A binder to OrfD from Brachyspira hyodysenteriae faces a mixed chemical problem at this site. It has to cover a phenylalanine on a loop and small hydrophobic side chains on a helix, while accommodating nearby polar groups that are costly to remove from water. Every statement here about binding, whether a structure or an outcome, comes from computation rather than experiment.

The target sequence is: MYLPIAEKKKQQLIAKYNIEKEIIALENVILNKPSIIETDQFYTINGHKFPIYKRSSSAIFSSNICLKDQLILFFIRCNDKVLFTDIKFEE

The starting design is an 88-residue minibinder: SEEELRKMSRSELTRHAINAKRAGYTLEVQAYSQVLIYKEALDEEDEEHEEAREAWRRNLRQAYRELARLRRLRRQGGQGQGQAQAHQ

At the outset, helix 2 of the binder rests on target F61, helix 3 runs along target E22, A25 and V29, and helix 4 meets the region around target N32. Each candidate is made from the current lead, the best design so far, and compared with it.

The first candidate, A52V+A55F, scores far below the starting design. Both alanines lie in helix 4 against target N32, and once they are enlarged the binder has no reliable placement. There may be too little room for a branched valine and an aromatic ring, although either change alone could be responsible.

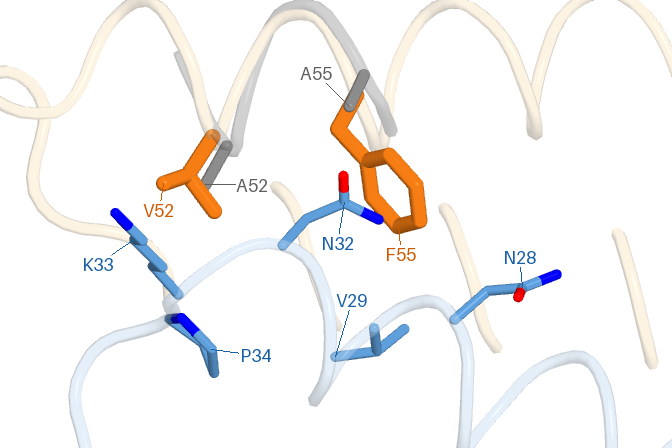
A52V+A55F is laid onto the earlier pose near target N28, N32 and P34, with old side chains gray, new ones orange and target residues blue. Throughout, dashed lines are the polar contacts of just the one model drawn; the discussion ignores those that don't recur across predictions.

With E40V+E45N, predicted affinity decreases sharply. Binder E40 in helix 3 hydrogen bonds to target S57, while E45 in the following loop touches target P34 and hydrogen bonds to S35. The candidate yields no dependable complex, perhaps because valine cannot make a side-chain hydrogen bond and asparagine has less reach than glutamate.

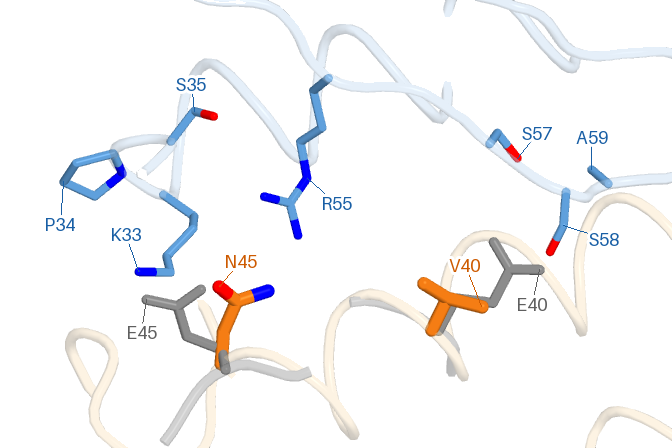
E40V+E45N is shown with target P34, S35, R55 and S57.

Y38M+A41D is strongly disfavored by the calculation. In helix 3, Y38 covers target A25 and V29 and hydrogen bonds to N28, and binder A41 also leans on that valine. The candidate's binding mode is uncertain. Losing the tyrosine and placing a carboxylate beside a hydrophobic side chain are both plausible costs.

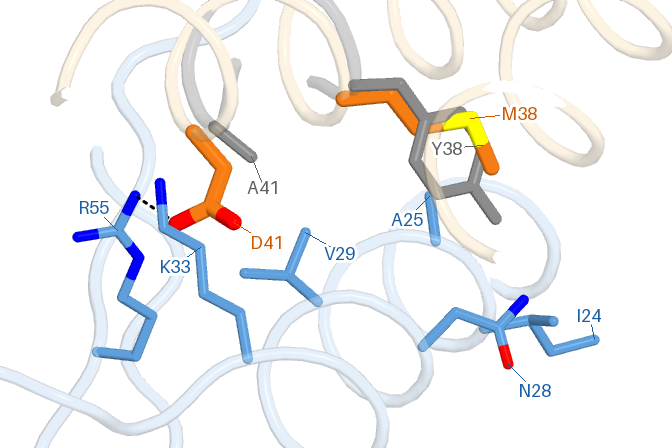
Y38M+A41D appears beside target A25, N28 and V29.

The single change K21E scores far below the current lead. This helix 2 lysine lies along target F61, S62 and S63 and hydrogen bonds to the backbone of S62 and I65. Glutamate cannot donate hydrogen bonds to backbone carbonyls, and its negative charge suits them poorly, which probably explains why no convincing complex emerges.

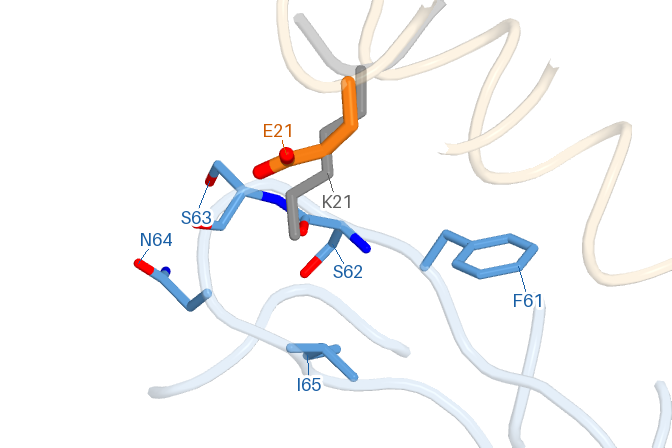
K21E is shown by the target segment from F61 to I65.

Predicted affinity increases with A52G. The alanine in helix 4 presses on target N32, whereas glycine only grazes it. Elsewhere, binder V29 reaches target S62 and binder S33 gains a hydrogen bond to the backbone of target F61, while binder Q34 and E45 each lose one. Removing a methyl group may let the whole binder settle differently, and this candidate becomes the current lead.

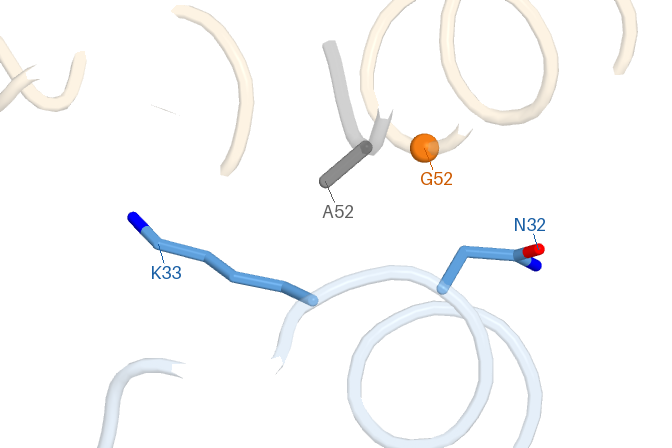
A52G is drawn with target N32 and K33.

For S1G+N59I, the calculation gives a large decrease in predicted affinity. Binder position 1 has no lasting target contact in either form, and position 59 in helix 4 trades a faint touch on target N28 for one on N32. Binder Q30 and S33 lose hydrogen bonds to the backbone of target N18 and A59, while binder Q34 regains its bond to target K21. The local contacts do not explain so large a drop.

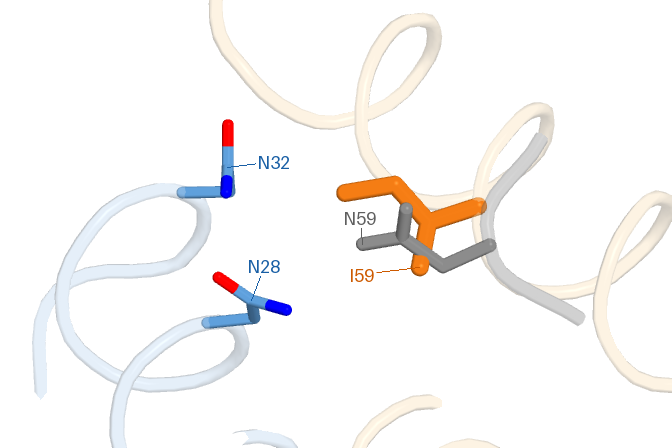
N59I is shown near target N28 and N32.

S33F+Q88R scores far below the current lead. Binder S33 in helix 3 sits against target E22 and hydrogen bonds to the backbone of A59 and F61, whereas the binder's terminal Q88 has no steady partner. The candidate cannot be placed with confidence. A bulky ring in the serine's small polar niche is the likelier cause, though it is not tested alone.

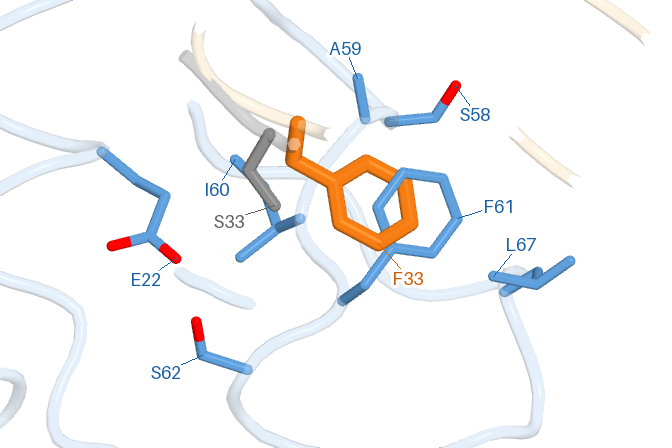
S33F is overlaid on the earlier pose among target E22, A59 and F61.

L36Y is disfavored by the calculation. Tyrosine at this helix 3 position touches the same target residues as leucine, A59 and F61. Binder I18 and Y32 gain contacts with target I65 and F61, respectively, while binder V29 leaves target S62. The larger, more polar ring may disturb the fit around the loop despite the added contacts.

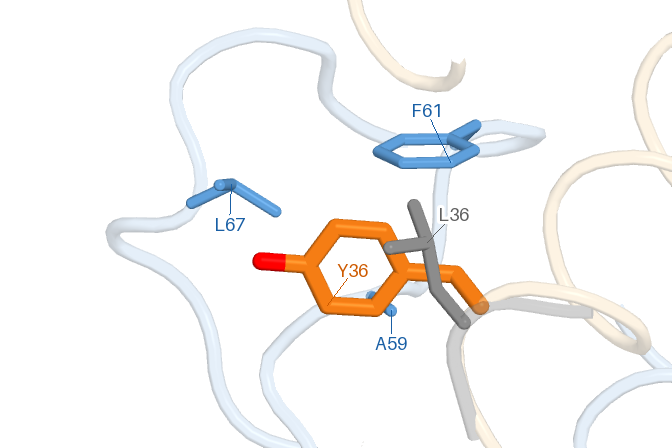
L36Y appears with target A59, F61 and L67.

Predicted affinity decreases with R22K+G52A. Neither arginine nor lysine at position 22 in helix 2 steadily engages the target. The restored alanine again presses on target N32, and binder V29 again lacks its contact with target S62. This agrees with the earlier preference for glycine, although R22K may contribute.

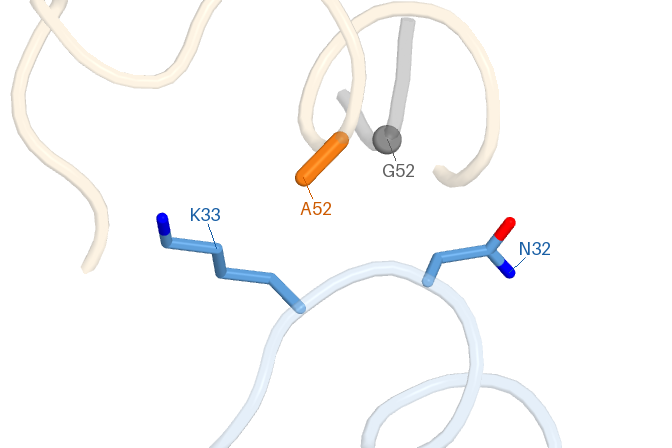
G52A is shown next to target N32 and K33.

The calculation heavily disfavors K21M+I37A. In the current lead, binder K21 hydrogen bonds to the backbone of target S62, and I37 in helix 3 rests on target E22 and A25. No trustworthy arrangement is found for the candidate. Methionine lacks the lysine's donor group and alanine fills less space than isoleucine, so two parts of the interface may suffer at once.

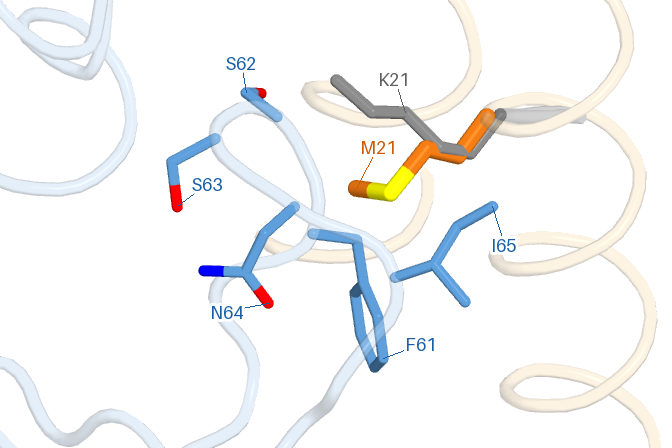
K21M is laid onto the earlier pose beside target F61, S62 and S63.

H49Y+W56L scores above the current lead and takes its place. In the loop before helix 4, tyrosine reaches target P34, where histidine has no steady contact. Leucine in helix 4 gives up tryptophan's hydrogen bond to the backbone of target V29, but still touches V29 and K33 and adds N32. The backbones of binder A41 and E44 now hydrogen bond to target K33, and binder K21 bonds to the backbone of target F61. Aromatic rings often pair well with proline, and the smaller leucine may give target K33 room, but the two contributions cannot be separated.

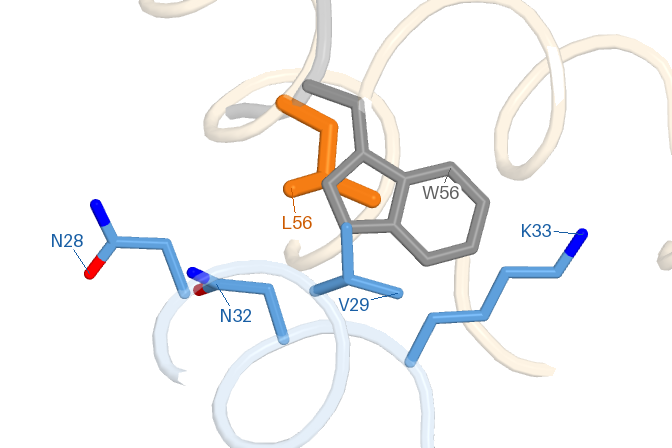
W56L is drawn among target V29, N32 and K33.

With Q30N+G52S, predicted affinity decreases. Asparagine in helix 3 keeps glutamine's contacts with target N18 and K21 and adds hydrogen bonds to E22 and S62. Serine at binder position 52 turns a faint touch on target N32 into packing and a bond to its backbone. New hydrogen bonds must repay the cost of displacing water, and these may not; alternatively, position 52 may simply do best without a side chain.

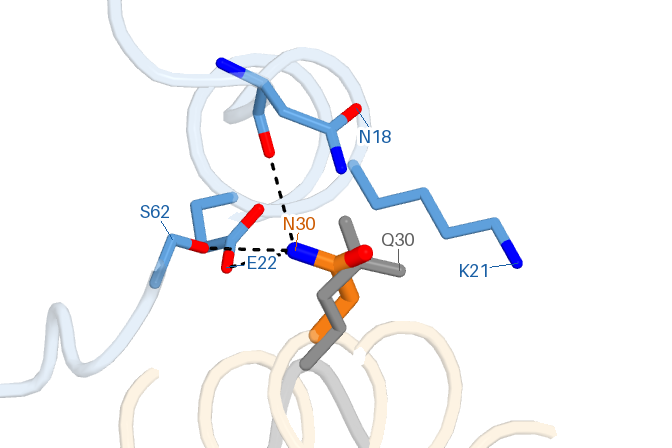
Q30N is shown with target N18, K21, E22 and S62.

L56M+N59T scores far below the current lead. In helix 4, methionine keeps leucine's partners, target V29, N32 and K33, while threonine loses asparagine's marginal contact with target N28 and N32. Farther away, helix 2 gains contacts with target I65 and L67, and binder Q30 leaves target K21. These modest shifts offer no clear reason for the size of the loss.

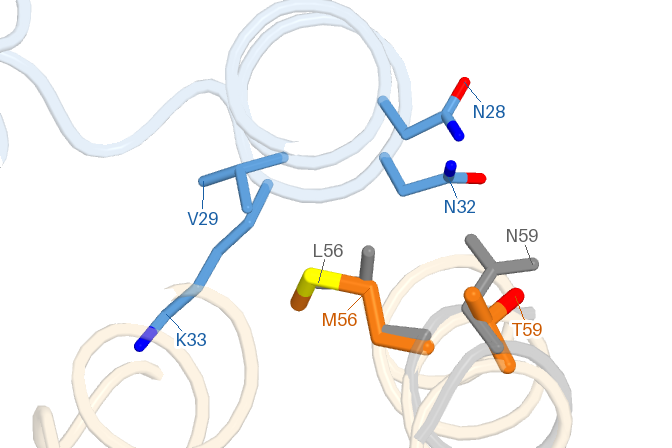
L56M+N59T appears alongside target N28, V29, N32 and K33.

L27V+Y49L leaves predicted affinity about unchanged, and the current lead stays. Position 27 in helix 3 only brushes target K21 with either side chain. Leucine at binder position 49 loses the tyrosine's contact with target P34, which suggests that this ring contact is not essential.

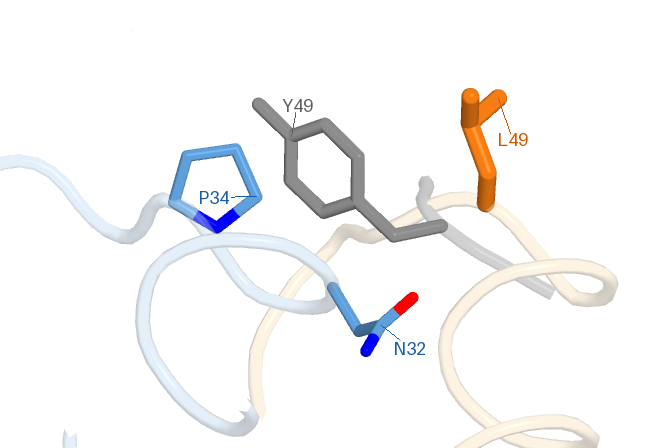
Y49L is drawn with target N32 and P34.

I37T is disfavored by the calculation. Isoleucine in helix 3 spans target E22, A25 and L26, whereas threonine keeps only A25 and adds a hydrogen bond to target S57. Both side chains branch at the same carbon, so the comparison suggests that hydrophobic bulk is worth more here than an extra polar bond.

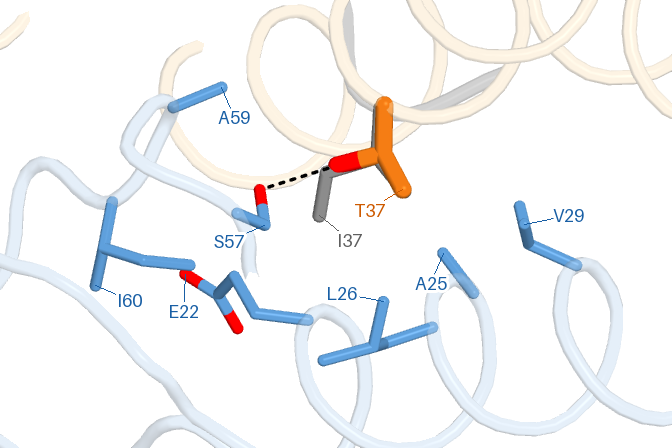
I37T is shown among target E22, A25, L26 and S57.

Predicted affinity decreases steeply with I37Y+N59Y. Tyrosines replace both the isoleucine lying on target E22, A25 and L26 and the asparagine skimming target N28 and N32, and the binder's position becomes uncertain. The ring may be too large for the space at position 37, but the helix 4 change could also be at fault.

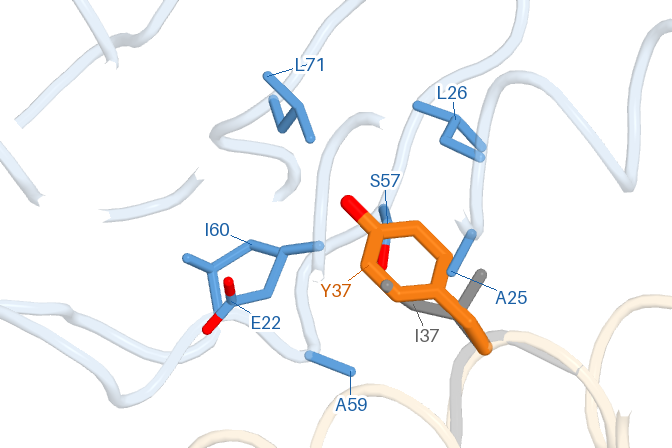
I37Y is overlaid on the earlier pose near target E22, A25, L26 and I60.

S1G+N59I, tried again on the present background, scores above the current lead and is carried forward. Position 1 still has no steady contact, and isoleucine only grazes target N32, where asparagine grazes both N28 and N32. Binder S33 swaps a hydrogen bond to the backbone of target A59 for one to E22, and binder Q34 engages target K21 and A25. Binder L36 leaves target A59, and the binder's E44 backbone releases target K33. The same pair scores poorly before H49Y+W56L is in place, so its effect depends on context, perhaps through position 56 one helical turn from 59.

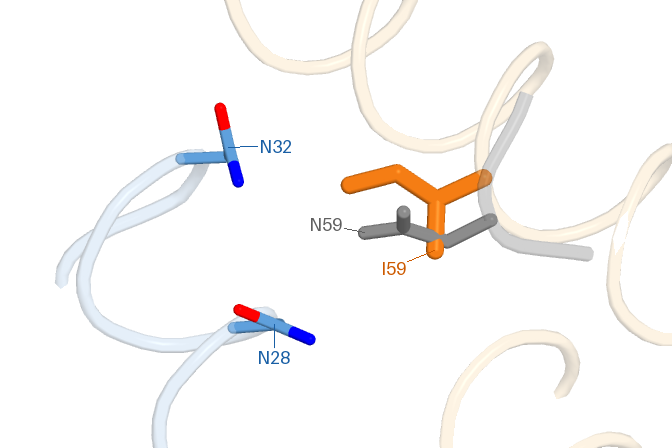
N59I appears beside target N28 and N32.

E44Q+L56W is strongly disfavored by the calculation. Binder E44, in the loop after helix 3, forms salt bridges with target K33 and R55, and binder L56 fits against target V29, N32 and K33. The candidate has no well-defined docking. Neutralizing the glutamate probably costs electrostatic attraction, and tryptophan, tolerated in earlier leads, may fit poorly beside binder I59.

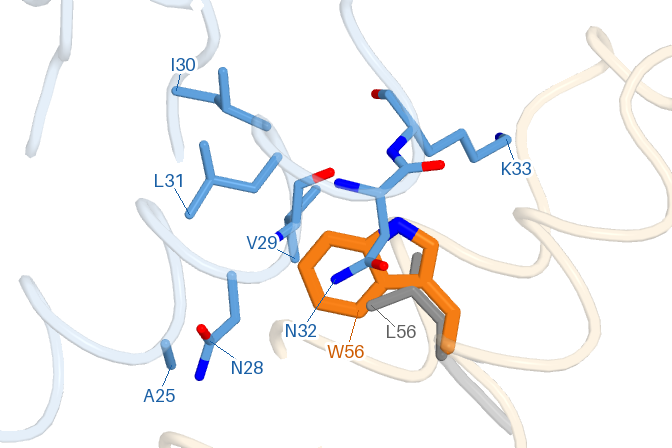
L56W is laid onto the earlier pose by target N28, V29, N32 and K33.

A17S+Y49D scores far below the current lead. Serine in helix 2 loses alanine's contact with target F61, and neighboring binder I18 also leaves that ring. Aspartate only skims target N32 and K33, where tyrosine rests on K33 and P34. New contacts from binder K21 and V29 to target S62 do not compensate. Since an earlier candidate tolerates losing Y49, a more polar setting for target F61 is a reasonable suspect, though the added charge may matter too.

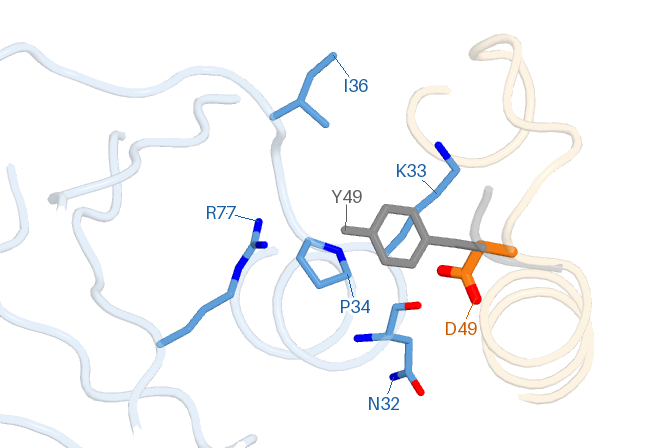
Y49D is shown with target N32, K33, P34 and R77.

The best design overall carries S1G+H49Y+A52G+W56L+N59I and scores far above the starting design, with a confidently predicted interface. Its sequence is: GEEELRKMSRSELTRHAINAKRAGYTLEVQAYSQVLIYKEALDEEDEEYEEGREALRRILRQAYRELARLRRLRRQGGQGQGQAQAHQ

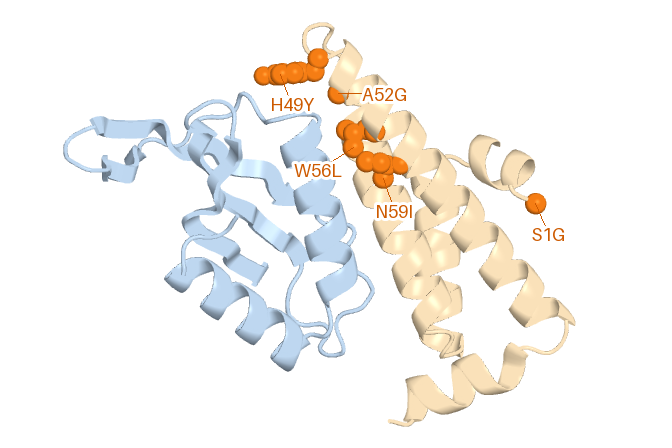
The whole final complex is shown with the target pale blue, the binder pale orange and the side chains that differ from the start as orange spheres.

The predictions favor a binder that surrounds target F61 with small or aliphatic side chains, here T14, A17, I18, V29 and L36. Beside this cluster, they favor hydrogen bond donors for the target's loop backbone: lysine at binder position 21 and a compact serine at 33. Along the target helix, binder I37 supplies medium-sized hydrophobic bulk, Y38 combines packing with a hydrogen bond to target N28, and binder A41 offers a small nonpolar surface to target V29. Binder Q30 and Q34 lie against target K21, although the Q34 hydrogen bond appears in both higher- and lower-scoring candidates and is a poor guide.

At the polar edge, the favored design pairs binder E40 with target S57, binder E44 with target K33 and R55, and binder D46 with target K33. Near target N32, the predictions prefer glycine at binder position 52 and support leucine at 56, with isoleucine at 59 favored only in a design that already has that leucine. Position 49 accepts tyrosine and apparently leucine.

Single changes argue against an acid at binder position 21, tyrosine at 36 and threonine at 37. Paired changes add less certain warnings against large rings at 33, 37 and 55, polar groups at 17 and 41, and removal of the interface glutamates. Throughout, the calculation appears to reward side chains of suitable size and polarity more than additional contacts.